# Shaping a minibinder against a PRC-barrel protein

An isoleucine on a strand, ringed by binder side chains, marks this site on a PRC-barrel domain protein from Alphaproteobacteria. All structures and binding effects here are computed, not measured.

Target sequence: MDHSKHVRLTPTELIPQNLEGAAVFGPHNEKIGIVSQLHGTGPDSRVVVDVDLHSMLGAGAKPVALPISNLDFMRDNDGSVHAVTSWTKEQLSEQPDHRGF

Starting 92-residue minibinder: SPAAAQAEVERDFRRLFRLIRRAARRGEPFDGEAARAYRRLLRRLRRLRMPVSPAFRRVMRELRRANRAGQLSNAAKARMLGMFYLRNVIPQ

The predicted pose of the binder on its target:
């Protein structure tokens, strides 16, 4: 995927309606997971990513909470939102499971 | 075109995902808006005659079965749908 053609979301666009369901890509365009939740507003917001650990579909997803600053949200030509992160799936697998806010 | 059809499925998927997540956060049952979004996605797939993999058919059967039986939380439904979407709809 060529992210250079995509427009970054403005801070006012960082709302649950735009972010939930967005695919998350890591280094080398690795498919990491899906955004499942946005908690809070502004720069202290946190995002839960259901990380794909390649087990049974939903049973293998690992929910990981990250600061929103760790994700770069952008919009493609069709209006679909996705995120890019420098975190690898391995690094995310080492984080605590998100249990709730 | 195939690209336009794909985009429509992705929009319907994203709407359904968000509605299930909202119900999960609120502790609410799978309700009319989410149920309508689910039916819309199914109608679109049939109308567009999109090829479906055996994995997709299995996921959809499992979601429908679990929903009828009340055996899958809305959070679990959303995760299952999300992992299917990531693996099978999002291009590599």
């Amino acid at each position: 995927m060529d992210h250079s053609k995509h427009v970054r979301l403005t801070p006012t666009e960082l709302i649950p309606q735009n972010l939930e369901g967005a695919a998350v890509f890591g280094p080398h365009n690795e498919k990491i997971g899906i955004v499942s939740q946005l908690h809070g507003t502004g720069p202290d917001s946190r995002v839960v990513v259901d990380v794909d650990l390649h087990s049974m579909l939903g049973a293998g997803a690992k929910p990981v909470a990250l600061p929103i600053s760790n994700l770069d949200f952008m919009r493609d030509n069709d209006g679909s939102v996705h995120a890019v992160t420098s975190w690898t799936k391995e690094q995310l697998s080492e984080q605590p499971d998100h249990r709730g806010f | 075109s195939p690209a336009a059809a794909q985009a429509e499925v992705e929009r319907d998927f994203r709407r359904l995902f968000r509605l299930i997540r909202r119900a999960a956060r609120r502790g609410e049952p799978f309700d009319g808006e989410a149920a309508r979004a689910y039916r819309r996605l199914l109608r679109r797939l049939r109308r567009l005659r999109m090829p479906v993999s055996p994995a997709f058919r299995r996921v959809m059967r499992e979601l429908r079965r679990a929903n009828r039986a009340g055996q899958l939380s809305n959070a679990a439904k959303a995760r299952m749908l999300g992992m299917f979407y990531l693996r099978n709809v999002i291009p590599q």

That isoleucine is target Ile34. Binder helix 1 lies against target Glu20 and Gly21, helix 4 crosses target Ile34 and Asp52, and the following loop reaches target Phe25 and Lys31. Every replacement is in the binder. Each mutant is made from, and compared with, the best design so far, called the reference.

## Mutant 1

Q: What happens on changing phenylalanine 17 to arginine in helix 1?

A: Computed binding goes down sharply. Phe17 rests against target Glu20, Gly21, Ile34 and Ser36, whereas the mutant has no reliable docked position. A flexible, charged chain is probably a poor substitute for a ring on this partly nonpolar patch, even with a glutamate nearby.

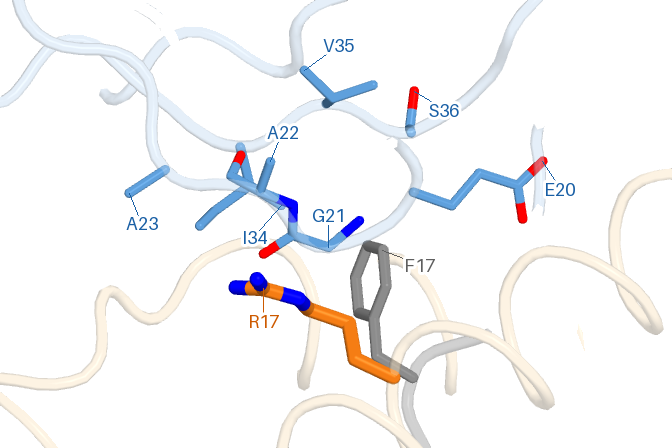
Phenylalanine 17 (gray) to arginine (orange), overlaid on the reference pose, with target residues including Glu20, Gly21 and Ile34 (blue). Here and below, any dashes link polar atoms that lie close in one sampled model; the text follows the consensus of the predictions, so the two can differ.

## Mutant 2

Q: What about phenylalanine 17 to arginine, methionine 80 to arginine, leucine 86 to tyrosine and isoleucine 90 to leucine together?

A: The set is predicted to be very damaging. The original residues cover nonpolar target groups including Phe25, Ile34 and Leu57, and no convincing complex emerges without them. Arg17 could suffice to explain this, so the others cannot be judged.

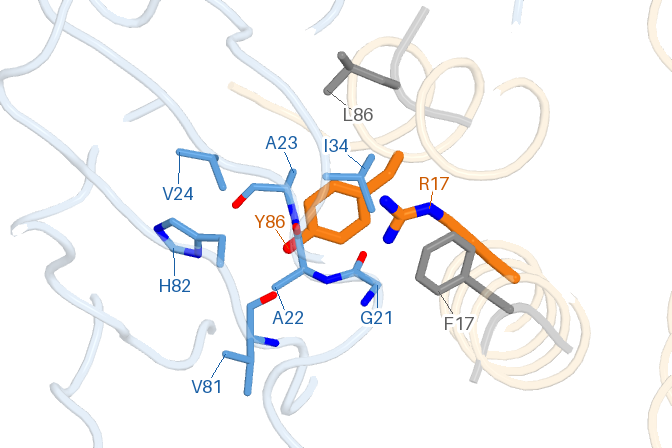
Leucine 86 to tyrosine and phenylalanine 17 to arginine, overlaid near target Gly21, Ala23 and Ile34.

## Mutant 3

Q: How does isoleucine 90 to glutamate, in the last loop, fare?

A: Computed binding falls steeply. Ile90 nestles against target Ala23, Phe25 and Lys31, with a backbone hydrogen bond to that lysine. The mutant cannot be placed with confidence, suggesting that this spot needs nonpolar contact more than a charge partner for the lysine.

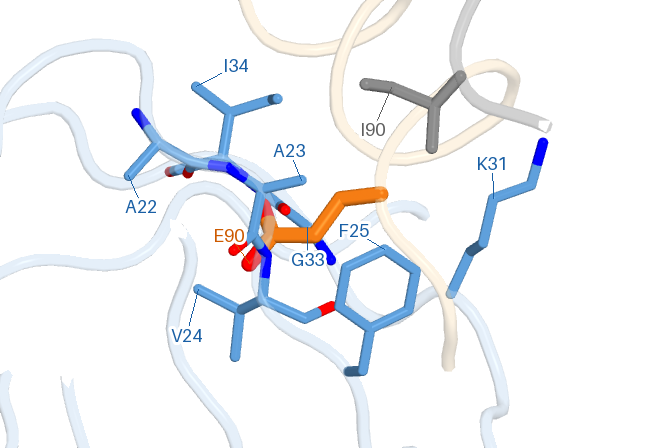
Isoleucine 90 to glutamate, overlaid near target Ala23, Phe25 and Lys31.

## Mutant 4

Q: What follows from changing glycine 82 to glutamine in helix 4?

A: A large loss of binding is predicted. Gly82 only grazes target Ile34, yet glutamine leaves the docking uncertain. The helix may pass too close to the target to accommodate a long side chain.

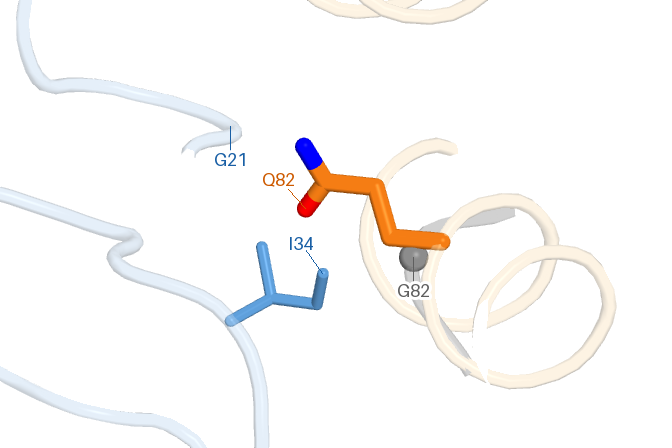
Glycine 82 to glutamine, with target Gly21 and Ile34.

## Mutant 5

Q: What comes of combining glutamate 10 to arginine, arginine 14 to phenylalanine, phenylalanine 17 to proline and isoleucine 90 to phenylalanine?

A: Computed binding drops far below the reference. The old contacts include hydrogen bonds from Arg14 to the backbone of target Asn18 and Val81; the new ones cannot be assigned. Proline, which removes the ring and can distort helices, is a plausible but unisolated cause.

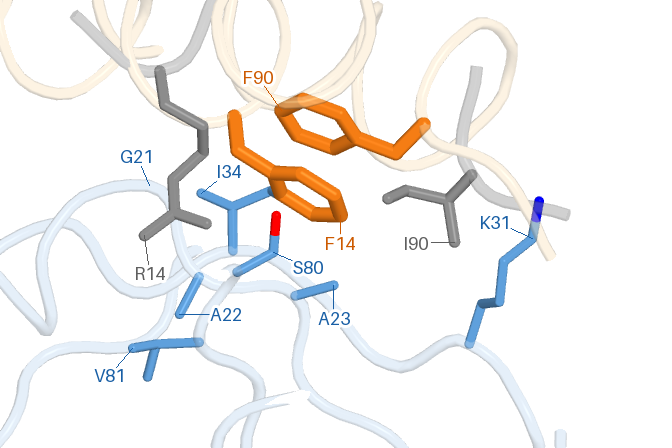
Arginine 14 to phenylalanine and isoleucine 90 to phenylalanine, overlaid near target Gly21, Ala23 and Lys31.

## Mutant 6

Q: What does isoleucine 90 to valine do?

A: Computed binding goes up, and this mutant becomes the reference. Val90 keeps the packing against target Ala23, Phe25 and Lys31, along with the backbone hydrogen bond. These unchanged contacts do not explain the gain, though a branched side chain one carbon smaller may fit more easily.

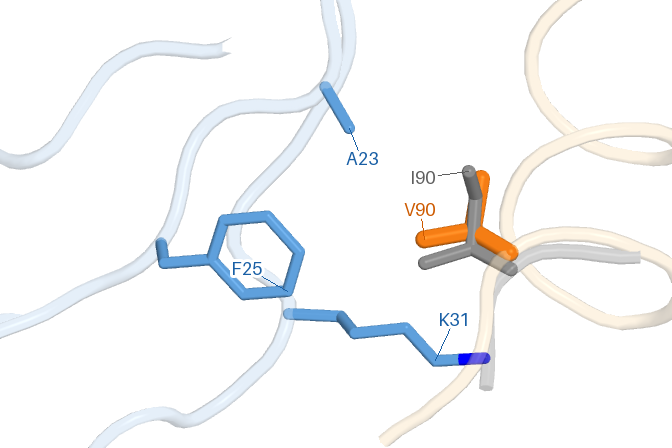
Isoleucine 90 to valine, with target Ala23, Phe25 and Lys31.

## Mutant 7

Q: What is the effect of phenylalanine 13 to tyrosine in helix 1?

A: It is predicted to be advantageous, and Tyr13 joins Val90 in the reference. The ring still lies on target Gly21, and its new hydroxyl hydrogen-bonds to that residue's backbone, a likely source of the gain. Elsewhere, binder Arg21 gains packing against target Glu20 and Gln37, while binder Arg87 loses a hydrogen bond to target Ser55.

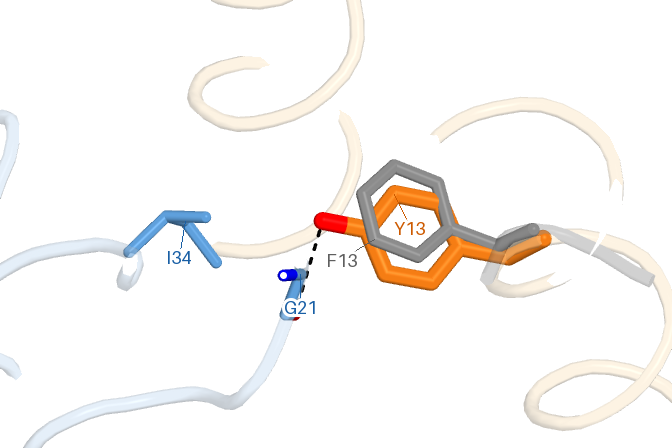
Phenylalanine 13 to tyrosine, with target Gly21 and Ile34.

## Mutant 8

Q: How about alanine 75 to glutamate in helix 4?

A: Computed binding is essentially unchanged, so the reference stays. Alanine has no lasting target contact and glutamate merely brushes target Gln37, consistent with a position on the rim of the interface.

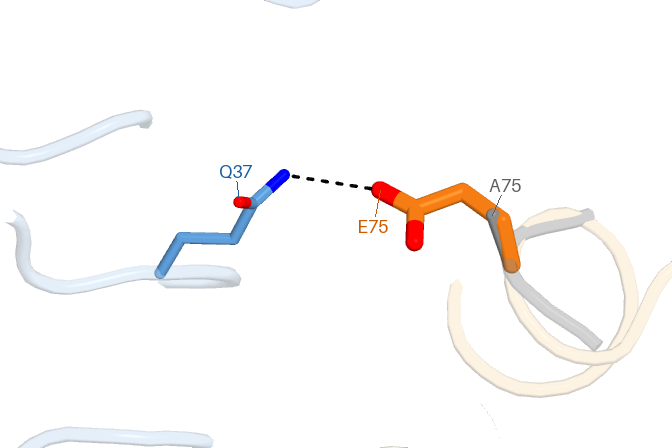
Alanine 75 to glutamate, with target Gln37.

## Mutant 9

Q: What happens with arginine 14 to isoleucine in helix 1?

A: The replacement is predicted to be tolerated, without gain, and is not kept. Ile14 still touches target Gly21 but gives up target Ala22 and the hydrogen bonds to Asn18 and Val81. Those bonds may be dispensable, or offset by a new one from binder Glu10 to target Ser80.

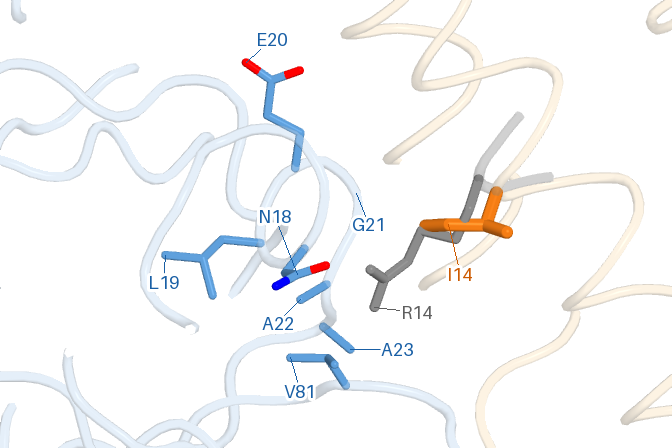
Arginine 14 to isoleucine, with target Asn18, Gly21 and Val81.

## Mutant 10

Q: How do alanine 3 to arginine, tyrosine 13 to phenylalanine, aspartate 31 to arginine and arginine 87 to histidine fare together?

A: Computed binding goes down. Arg3 gains a salt bridge to target Asp78, and binder Arg31 makes no steady contact. However, Phe13 cannot hydrogen-bond to target Gly21, and His87 trades a salt bridge with target Asp52 for a hydrogen bond. Either loss could contribute.

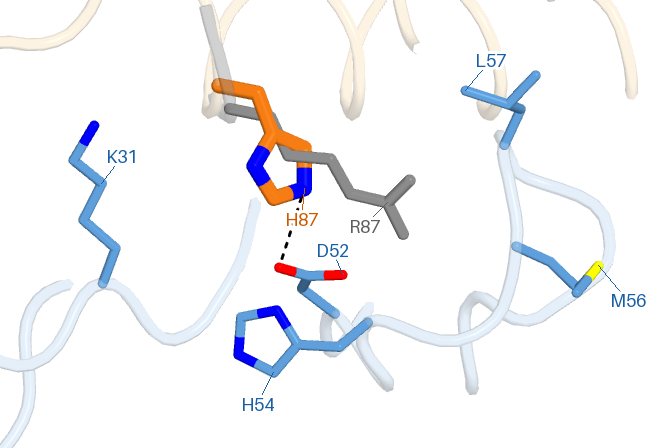
Arginine 87 to histidine, with target Asp52, His54 and Leu57.

## Mutant 11

Q: What does leucine 86 to tyrosine, in helix 4, do alone?

A: It is predicted to be severely damaging. Leu86 fits among target Lys31, Gly33, Ile34 and Asp52, its backbone hydrogen-bonded to the lysine. Tyrosine yields no dependable complex, perhaps because its rigid ring or its hydroxyl fits poorly there.

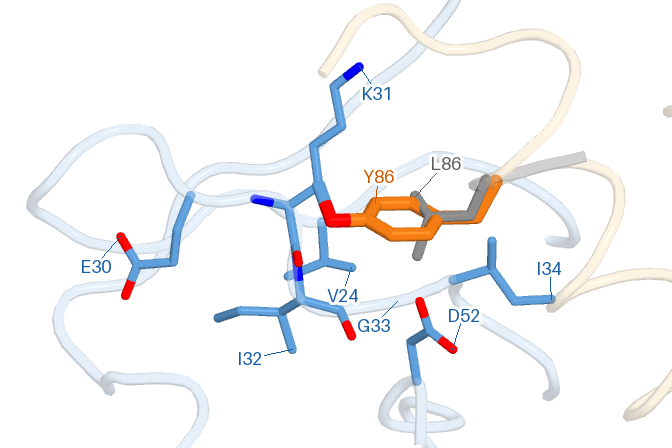
Leucine 86 to tyrosine, with target Lys31, Gly33 and Ile34.

## Mutant 12

Q: And leucine 86 to phenylalanine?

A: Computed binding again plunges, and leucine's fit over target Gly33 and Ile34 gives way to uncertain docking. Since phenylalanine has no hydroxyl, ring size or shape is the likelier problem.

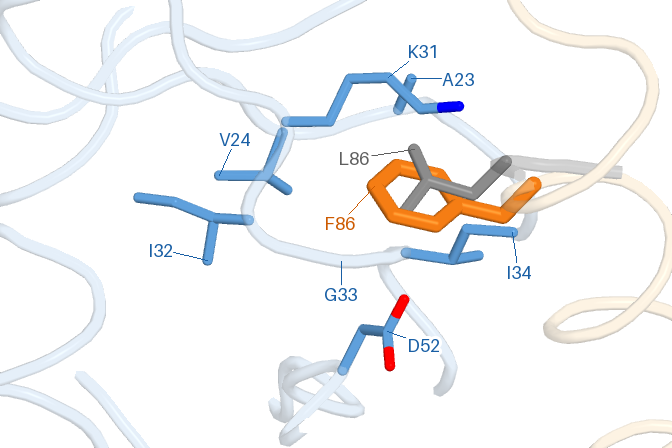
Leucine 86 to phenylalanine, with target Gly33, Ile34 and Asp52.

## Mutant 13

Q: What results from arginine 21 to leucine in helix 1?

A: Computed binding goes down. Arg21 lies along target Glu20 and Gln37 and hydrogen-bonds to the backbone of target Ser36. The shorter, nonpolar leucine makes no steady contact. Binder Arg25 takes over the hydrogen bond, apparently without making up the loss.

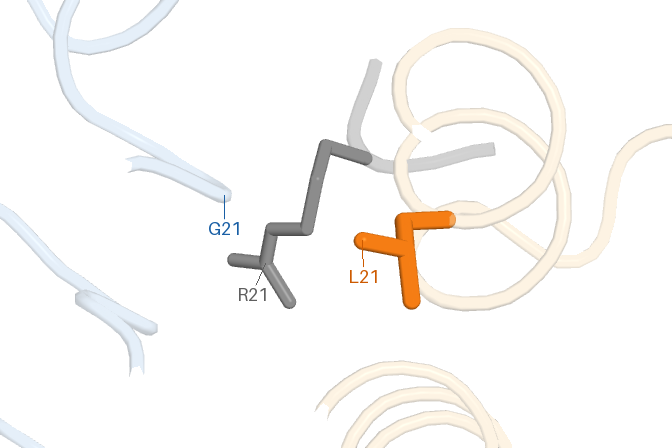
Arginine 21 to leucine, with the old binder overlaid on the new pose near target Gly21.

## Mutant 14

Q: How does methionine 80 to asparagine, in helix 4, turn out?

A: Heavy damage to binding is predicted, with no trustworthy placement. Met80 only skims target Gly58 in the reference, so contacts do not explain this. Asparagine, polar and a poor helix former, might unsettle the binder itself.

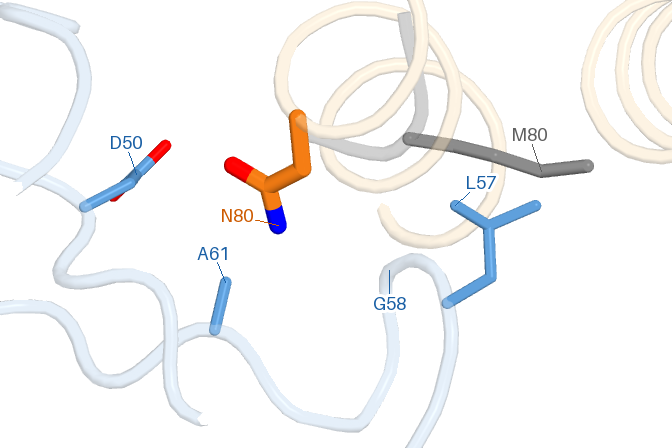
Methionine 80 to asparagine, overlaid near target Leu57 and Gly58.

## Mutant 15

Q: What about tyrosine 13 to histidine, phenylalanine 17 to leucine, arginine 79 to asparagine and leucine 86 to glutamine?

A: Computed binding goes far down, leaving the new contacts unclear. Packing against target Gly21, Ile34 and Asp50 is altered across both contacting helices at once, so no single replacement can be blamed.

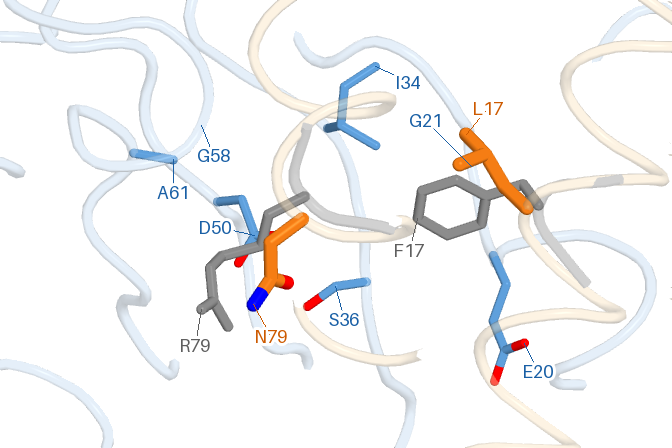
Arginine 79 to asparagine and phenylalanine 17 to leucine, overlaid near target Gly21, Ile34 and Asp50.

## Mutant 16

Q: What follows from arginine 14 to tryptophan, arginine 21 to lysine, methionine 80 to glutamate and valine 90 to glutamine?

A: Together they are predicted to be highly damaging, and no credible arrangement emerges. Polar glutamine may suit target Phe25 less than valine does, and Glu80 adds negative charge near an acidic target surface, but neither effect is isolated.

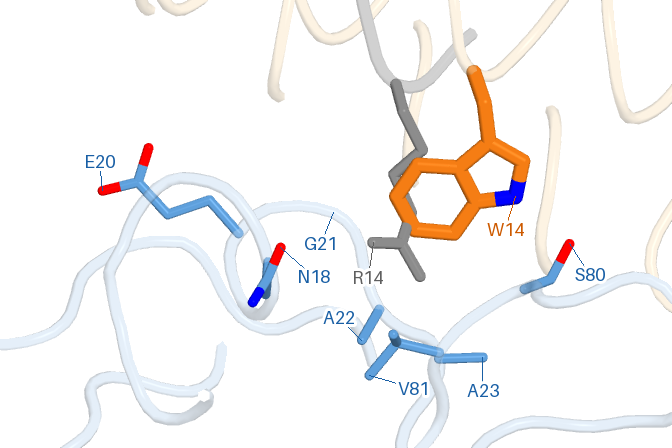
Arginine 14 to tryptophan, with target Asn18, Gly21 and Val81.

## Mutant 17

Q: How do phenylalanine 17 to isoleucine, leucine 86 to phenylalanine, arginine 87 to histidine and valine 90 to leucine combine?

A: Computed binding drops greatly. The original residues pack against target Ile34 and Phe25 and pair with target Asp52, while the mutant's docking is unresolved. Phe86, already very damaging alone in the predictions, could account for this.

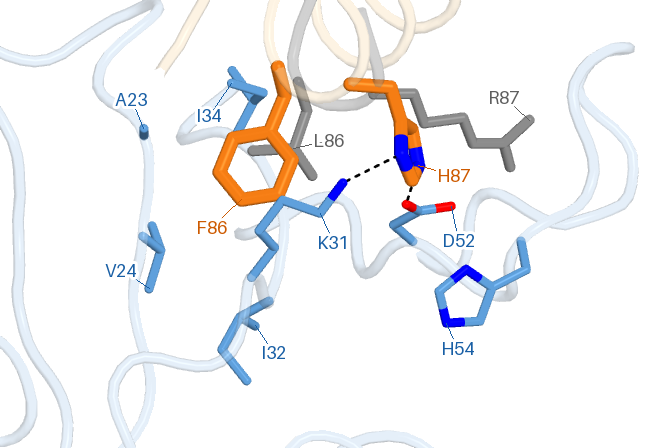
Leucine 86 to phenylalanine and arginine 87 to histidine, with target Lys31, Ile34 and Asp52.

## Mutant 18

Q: What comes of arginine 14 to phenylalanine, phenylalanine 17 to tyrosine, alanine 23 to leucine and valine 59 to threonine?

A: Computed binding goes up, and all four enter the reference. Phe14 loses arginine's hydrogen bonds but still covers target Gly21 and Ala22, small residues that may suit a flat ring. Tyr17 retains target Glu20, Gly21 and Ile34, though not Ser36. Binder Leu23 and Thr59, like their predecessors, make no steady target contact. Binder Glu10 gains a hydrogen bond to target Ser80 while nearing the like-charged Asp76 and Asp78. The credit cannot be divided.

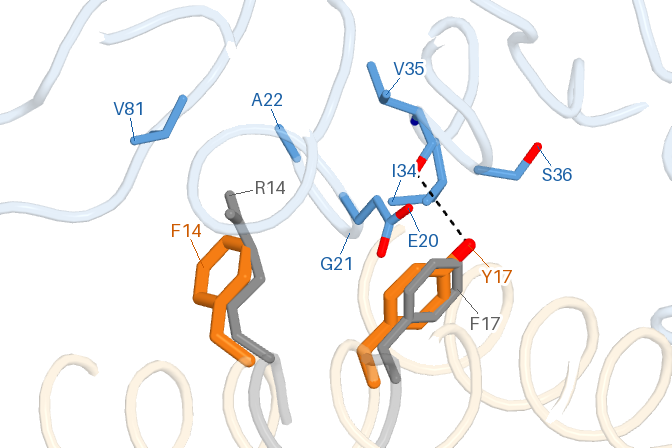
Arginine 14 to phenylalanine and phenylalanine 17 to tyrosine, with target Gly21, Ala22 and Ile34.

## Mutant 19

Q: What does leucine 86 to tryptophan do?

A: It is predicted to be strongly damaging. Trp86 keeps leucine's contacts and adds target Ala23, Phe25 and Ile32, but binder Arg79 loses its packing against target Asp50. The bulky ring may shift helix 4, so touching more residues need not mean fitting better.

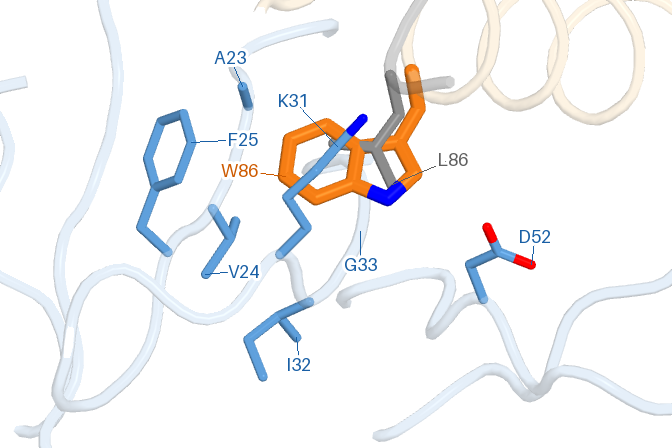
Leucine 86 to tryptophan, with target Ala23, Phe25 and Lys31.

## What this target wants

The best design is mutant 18, with computed binding far above the start. It carries Tyr13, Phe14, Tyr17, Leu23, Thr59 and Val90.

Final sequence: SPAAAQAEVERDYFRLYRLIRRLARRGEPFDGEAARAYRRLLRRLRRLRMPVSPAFRRTMRELRRANRAGQLSNAAKARMLGMFYLRNVVPQ

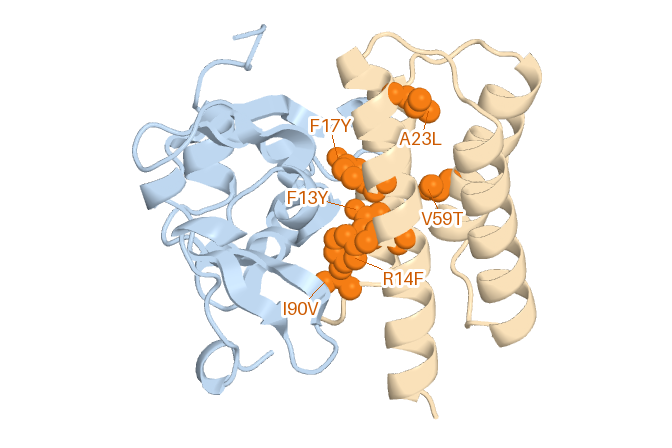
The final complex, with the target pale blue, the binder pale orange and side chains that differ from the start as orange spheres.

On binder helix 1, the predictions favor aromatic rings around target Gly21: tyrosine at 13 for its hydrogen bond, and phenylalanine or tyrosine at 17. Position 14 is more permissive, while arginine at 21 reaches target backbone that leucine cannot.

Further along the binder, they favor glycine at 82 and leucine at 86 beside target Ile34, methionine at 80, and compact, nonpolar valine at 90. Binder Met83 against target Ile34 and the salt bridge from binder Arg87 to target Asp52 also feature, though neither is tested alone.

The predictions argue against rings at binder position 86, arginine at 17, glutamate at 90, glutamine at 82 and asparagine at 80.